Student: The target is a DUF4442 domain-containing protein from Bacillota.

Target sequence: MNIYEEKKYNFVHNCKIPYLNAAGVIPEIIEKGHVRFVLPVKDRHMNHVGIVYAGSFFVFAESAGASLIFAAYAEKKNYTPIISNVSIDYLKPAKTDLIIDMTMTAEEAAEKIAPIDERGKGRYPLDVPVYDAEGTHVATAHITYYLFADAPRL

Starting minibinder: GIPRKKVEEMFDKLFQAAREAADDDDDDEDNIMSVLYAYQQFIKLVGGQKTLDDDEAAKLKELATYYAGDEGLSASVRALFQQLAELLSQ

Folding the sequences together gives this model.
């Protein structure tokens, strides 16, 4: 099993974060520089009026963004991410499954990681657009990851 | 072994110093994020144990020494990481 298929398998079957596991986020694609994630929306994801609860967007978007960082760099280095900040623009009510589909070219990935490689650590912002099943752009999560490249891992 | 409680007390000081450094420079996440990373590594290393054995202490000391030498961090945070490294050398 290659590192991308292993990541996809472990995301579903060996999730270390119980809250994320309970959300039921599905990594349909994890491959070099590309992720496609689906949240199959169920009652547990809804608010009291029957639209997707704001917290479901947070859990969905941050897990997909972290997986894109893996997809971009896994063949180079294991960068440890910790989230330092998140904001979310809720653009339209969502009533269906949610979808994130993101790519990062080798050139984009190299540009974004260069200051982190230079300093051994640093900010890594991502904008994560979220779509409903009809293709409508329903939210954008602005996530600042902080990556550690050189610190000893225990 | 080194008491977990002594290491936790050092991390309490580290978090306080990192918060104070952030107040002086609103854009300086390096201190707080580095302390948070080190704390997460410490928790992962020791789990629910009440003491660190020699191997665990040596591993955490390597991380503390790394940050004690990190000129991107504030002087107060670096000094506390140095004190943590010294604690872990006992």

Tutor: All structures and binding outcomes here are computed predictions, and none is measured in an experiment.

Student: What does K44R/E62N/L73I do?

Tutor: Predicted binding is about unchanged, so the starting design stays as the template. Binder Lys44 hydrogen-bonds to the backbone of target Leu154, and Glu62 rests against target Pro152; their replacements only graze those residues. Position 73 skims target Lys121 either way. These contacts seem dispensable.

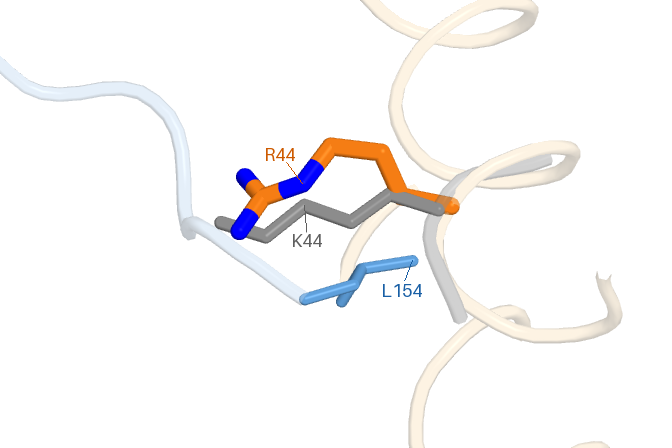
K44R beside target Leu154, with the old side chain gray, the new one orange and target residues blue. Only one of the repeated predictions is pictured each time, with dashes for its possible hydrogen bonds; the text counts only contacts that most of the models share.

Student: How about E29D/M33L/Q41M?

Tutor: That design is expected to be a much weaker binder. On the binder's second helix, Asp29 touches target Tyr146 but gives up glutamate's bonds to target Ser84 and Arg123. Leu33 misses target Ile82, and Met41 loses glutamine's hydrogen bond to the target's Leu154 backbone. Any of these could contribute.

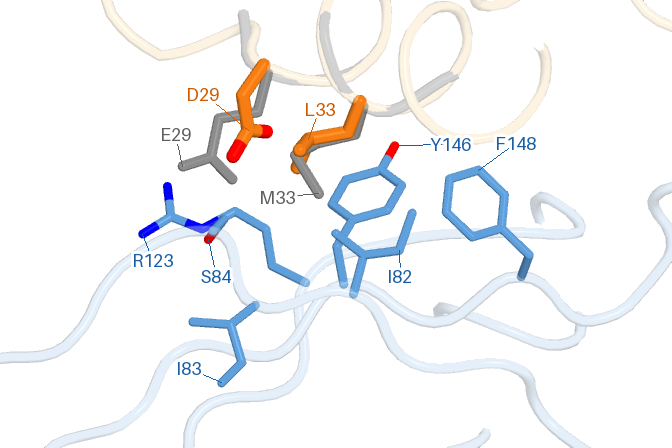
M33L and E29D near target Ile82, Ser84, Arg123 and Tyr146.

Student: And E29I alone?

Tutor: It is predicted to strengthen binding and becomes the template. The binder trades its salt bridge to target Arg123 and hydrogen bond to Ser84 for packing against Arg123 and Tyr146. Exposed polar bonds compete with water, so covering a ring and arginine's hydrocarbon stem may be worth more.

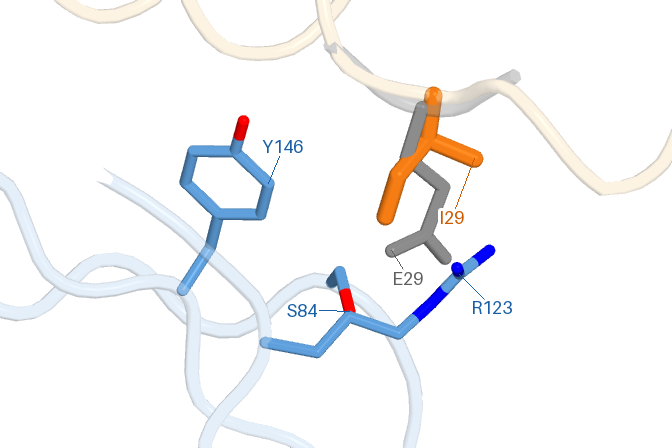
E29I with target Ser84, Arg123 and Tyr146.

Student: What happens with M33Y/K44L/L63Q?

Tutor: It is far inferior by the score. Binder Tyr33 keeps methionine's partners and bonds to the target's Ser84 backbone, Gln63 bonds to its Pro152 backbone, and Leu44 loses contact. However, binder Leu36 leaves target Ile82, and Tyr37 loses its hydrogen bonds to the target's Ala151 and Pro152 backbone. The bulky new ring may displace its neighbors.

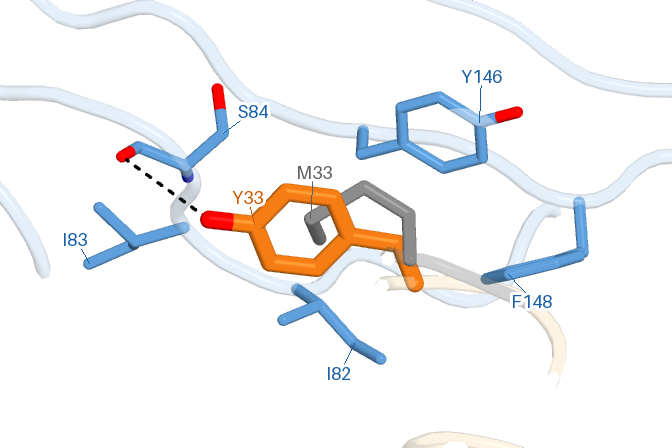
M33Y among target Ile82, Ser84, Tyr146 and Phe148.

Student: What about D27E/Q41Y/L73V?

Tutor: The score is about level, and the template stands. Binder residue 27 loses its backbone hydrogen bond to target Arg123, while Val73 still only brushes target Lys121. Tyr41 replaces a hydrogen bond with packing on target Arg153 and Leu154. Binder Leu60 and Leu63 release Leu154 as Lys44 settles against it, so gains may offset losses.

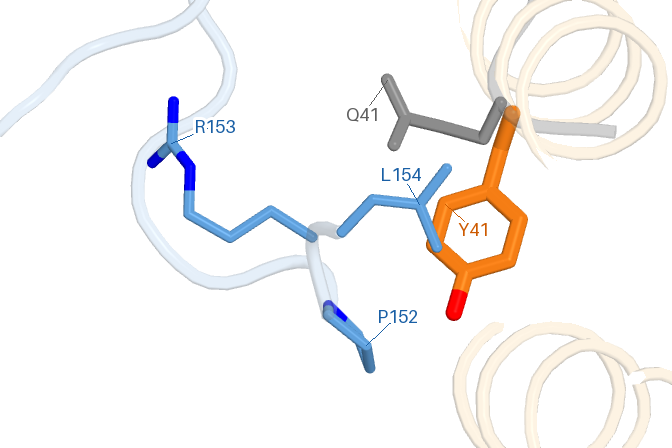
Q41Y alongside target Pro152, Arg153 and Leu154.

Student: How does Q40D fare?

Tutor: Predicted binding weakens. Binder Gln40 grazes target Ile82, whereas Asp40 makes no lasting contact, and binder Leu36 slips off Ile82 too. A short, charged side chain probably suits this hydrophobic spot poorly.

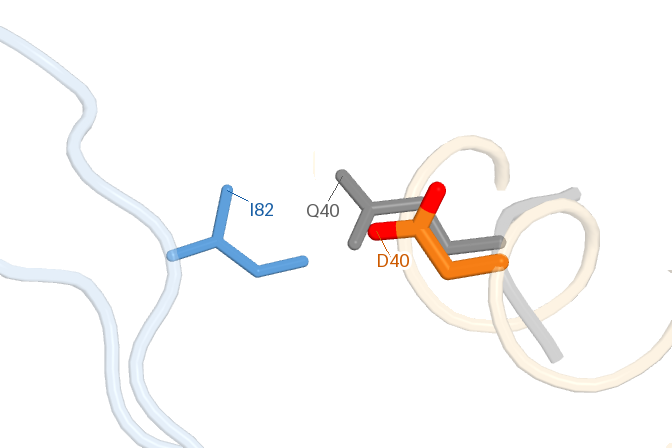
Q40D near target Ile82.

Student: And D27E/Y66H/D70A?

Tutor: A much weaker binder is expected. Binder His66 keeps tyrosine's partners, target Asp150 through Pro152, but Ala70 cannot form aspartate's salt bridge to target Lys121. Glu27 again loses the bond to target Arg123, and Tyr37 loses its bond to target Ala151. Since D27E was tolerated earlier, the other swaps are likelier causes.

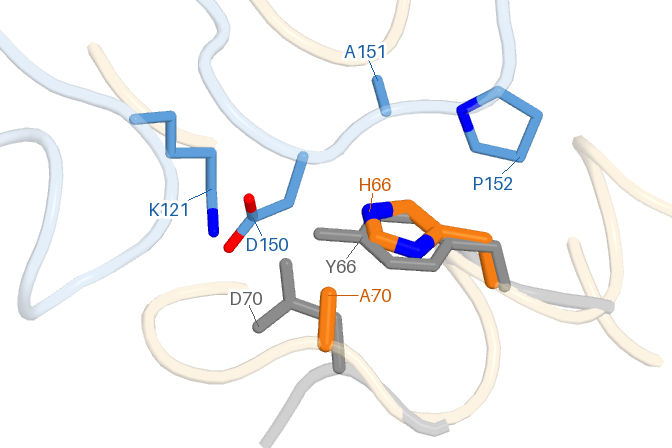
Y66H and D70A with target Lys121, Asp150, Ala151 and Pro152.

Student: What comes of I29D/S34T/Y37F?

Tutor: It is inferior by the score. Binder Asp29 forms a salt bridge to target Arg123 but surrenders isoleucine's packing, while Thr34 leans on target Lys121. Phe37 still lies against target Thr80, Ile82, Phe148 and Ala151, but lacks the hydroxyl that bonds to the Ala151 and Pro152 backbone. Either loss could matter.

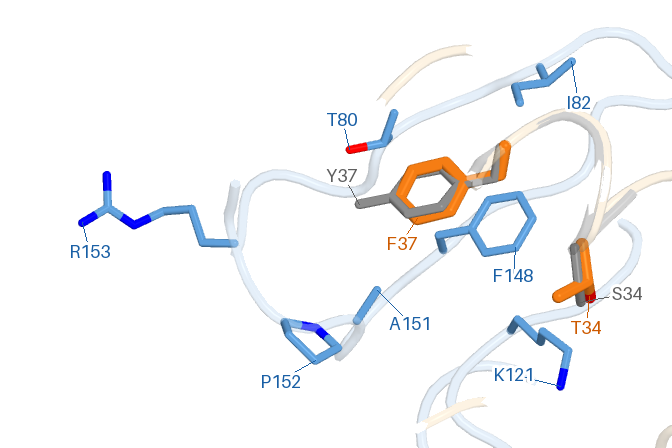
Y37F and S34T near target Thr80, Ile82, Lys121, Phe148, Ala151 and Pro152.

Student: What about D27K/Y37F/L60M?

Tutor: This is predicted to weaken binding. Binder Lys27 loses target Arg123, although Asp26 picks up a salt bridge there, and Met60 covers target Leu154 as leucine does. Phe37 shifts from target Thr80 toward Arg153, again without hydrogen bonds. The repeat suggests that tyrosine's hydroxyl matters, though neither design isolates it.

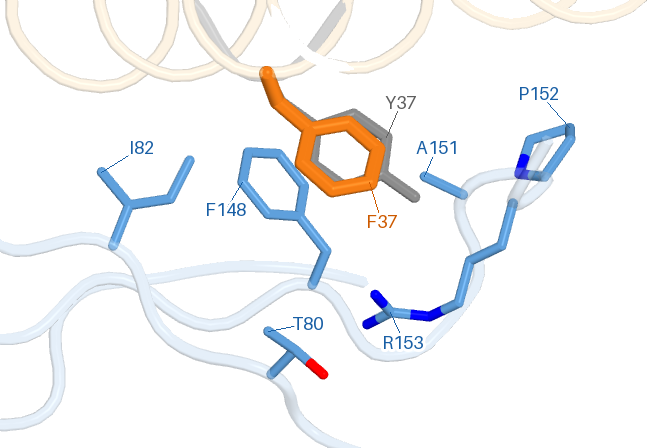
Y37F among target Thr80, Ile82, Phe148, Ala151, Pro152 and Arg153.

Student: How does L36R/Q40M/L45G turn out?

Tutor: It is expected to be a stronger binder, and all three swaps enter the template. Binder Arg36 exchanges packing on target Ile82 for a hydrogen bond to the Ile83 backbone, while Met40 takes over covering Ile82. Position 45 hardly reaches target Leu154 before or after. Binder Gln41, Lys59 and Tyr67 also gain contacts with target Arg153, Leu154 and Ala151, respectively. Arg36 and Met40 look complementary, but the credit cannot be divided.

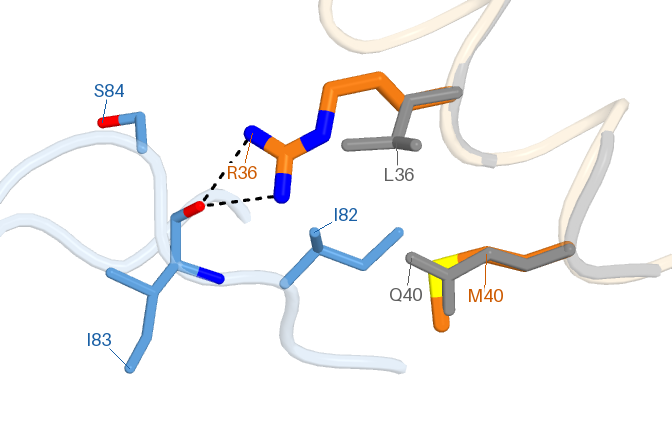
L36R and Q40M beside target Ile82, Ile83 and Ser84.

Student: And I29F/G45M/E62T?

Tutor: The score marks it inferior. Binder Met45 gains packing on target Leu154, and Thr62 eases off target Pro152. Phe29 loses isoleucine's hold on target Arg123 and Tyr146, although binder Asp28 pairs with Arg123. Position 29 seems to need the right shape as well as hydrophobicity.

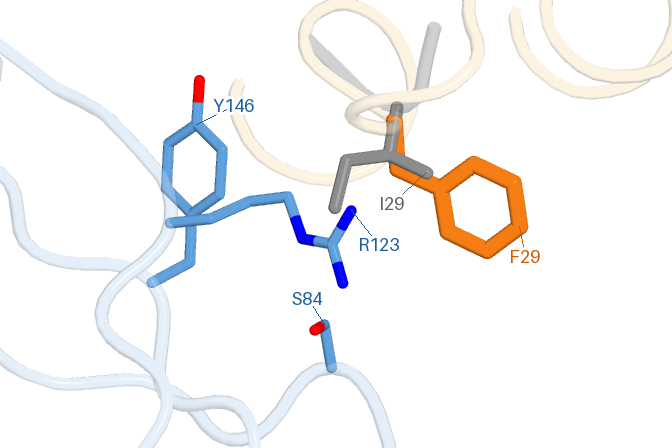
I29F near target Ser84, Arg123 and Tyr146.

Student: What does D27G/L60N/L63K do?

Tutor: Binding is predicted to weaken sharply. Binder Gly27 keeps the backbone bond to target Arg123. On the third helix, Asn60 and Lys63 both abandon target Leu154, and Gln41 and Tyr37 lose their bonds to target Leu154 and Ala151, respectively. Polar replacements probably spoil the hydrophobic seat for the target's tail.

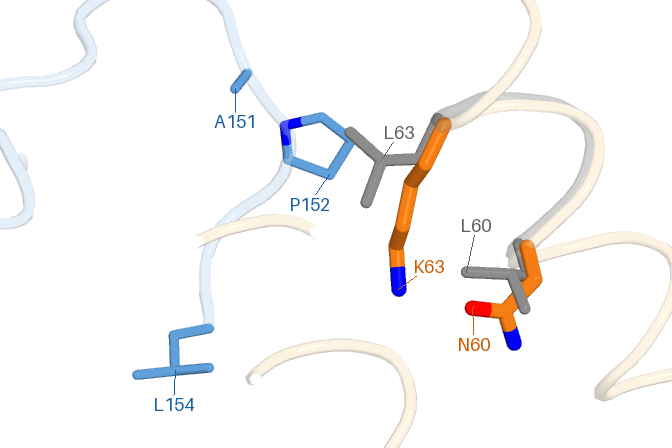
L63K and L60N with target Ala151, Pro152 and Leu154.

Student: How about E9A/Y67F/G72S?

Tutor: This one is superior by the score and becomes the template. Binder position 9 stays off the interface. Phe67 packs against target Phe148 instead of Ala151, Ser72 adds a hydrogen bond to target Lys121, and Tyr37 gains packing on target Pro152. The aromatic pairing and the new bond are both plausible contributors.

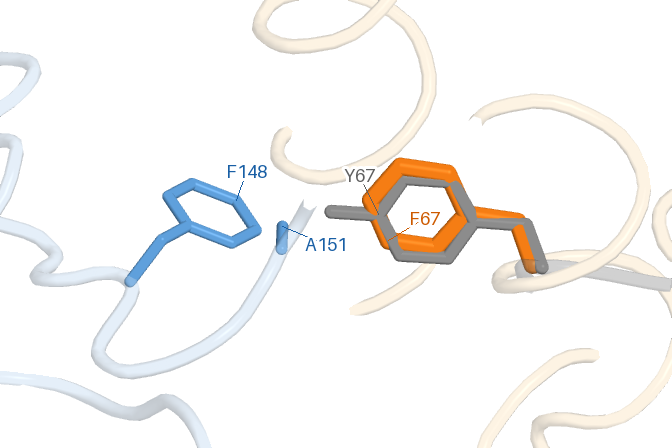
Y67F with target Phe148 and Ala151.

Student: And M33V/E62L/Y66V?

Tutor: It is expected to bind far more weakly. Binder Val33 trades target Ser84 for Phe148, Leu62 keeps target Pro152, and Val66 holds Pro152 but loses Ala151. Binder Leu63 also leaves target Leu154. The short valines may fill space less well, and they favor helices less.

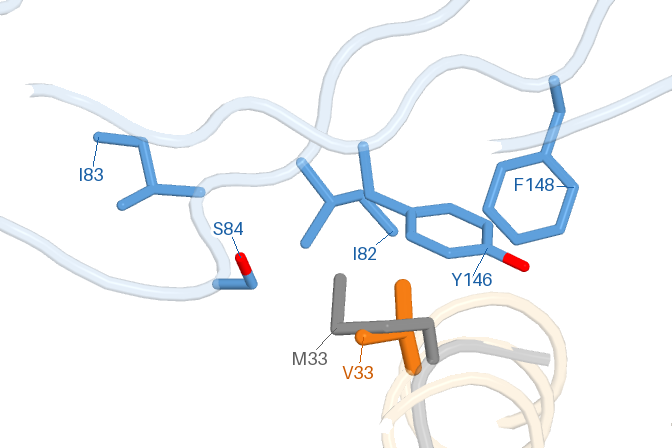
M33V among target Ile82, Ser84, Tyr146 and Phe148.

Student: What happens with D30Y?

Tutor: It is predicted to weaken binding greatly. Binder Asp30 makes a salt bridge to target Arg119 and a hydrogen bond to Tyr146. Tyrosine packs against target Lys121 and Tyr146 but makes neither bond. This positively charged patch appears to want a compact acid.

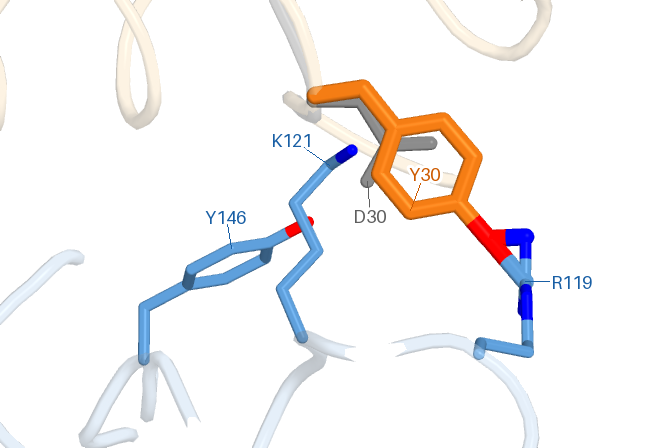
D30Y with target Arg119, Lys121 and Tyr146.

Student: What about A21E?

Tutor: The score is essentially unchanged, and the swap is not kept. Position 21, on the binder's first helix, has no lasting target contact with either residue. Binder Tyr37 loses its packing on target Pro152, at no evident cost.

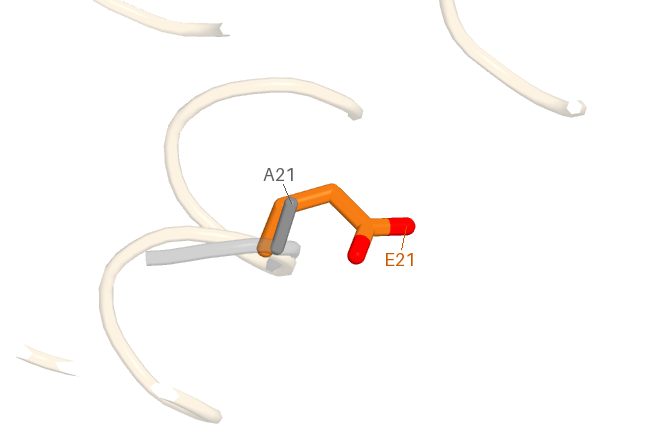
A21E, with no target residue near enough to be drawn.

Student: And M33K?

Tutor: A weaker binder is expected. Binder Lys33 touches target Ile82, Ser84 and Tyr146 just as methionine does, but Tyr37 loses packing on target Ile82 and Pro152. Placing a charge in this largely hydrophobic site is probably costly.

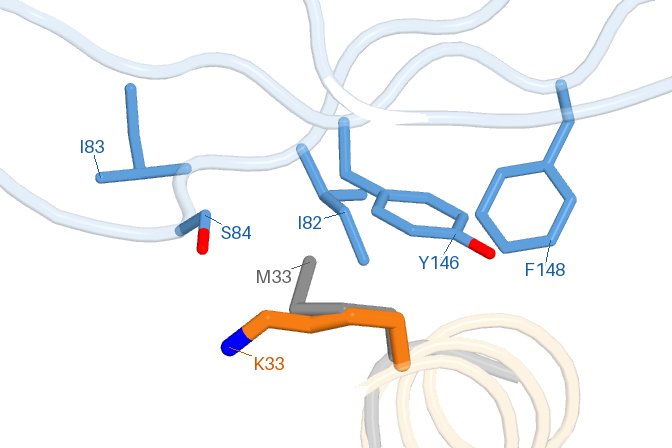
M33K among target Ile82, Ser84, Tyr146 and Phe148.

Student: Which design is best overall?

Tutor: The template carrying E9A/E29I/L36R/Q40M/L45G/Y67F/G72S. It is predicted to bind much more strongly than the start, with a confidently modelled interface.

Final sequence: GIPRKKVEAMFDKLFQAAREAADDDDDDIDNIMSVRYAYMQFIKGVGGQKTLDDDEAAKLKELATYFAGDESLSASVRALFQQLAELLSQ

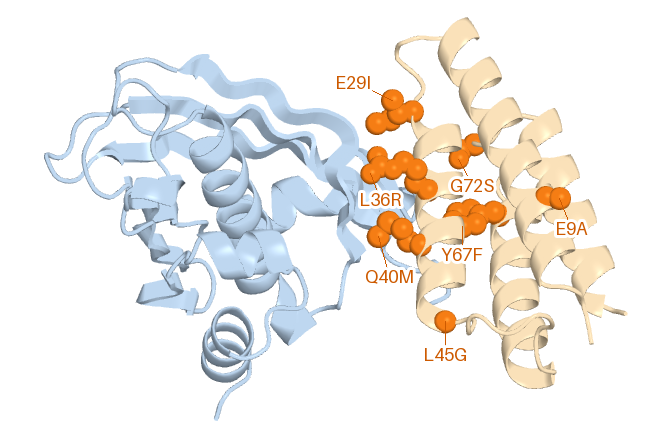
The final complex, with the target pale blue, the binder pale orange and side chains changed from the start as orange spheres.

Student: What does this target want from a binder?

Tutor: The predictions favor hydrophobic cover for the target's strands: binder Ile29 against Arg123 and Tyr146, and unbranched, uncharged Met33 against Ile82, Ser84 and Tyr146. They also favor a compact acid, binder Asp30, facing target Arg119 and Tyr146. These have support from single swaps.

Combined swaps suggest the rest. Binder Tyr37 supplies both a ring and a hydroxyl for the target's Ala151 and Pro152 region, with Tyr66 alongside and Leu60 and Leu63 cradling target Leu154. Binder Met40 and Phe67 cover target Ile82 and Phe148, Arg36 reaches the target's Ile83 backbone, and Asp70 and Ser72 offer polar partners to target Lys121.

The predictions disfavor lysine at binder position 33, aspartate at 40 and tyrosine at 30. Less certainly, they argue against a ring at 29, other replacements for Met33, removing Tyr37's hydroxyl, and polar residues at 60 and 63.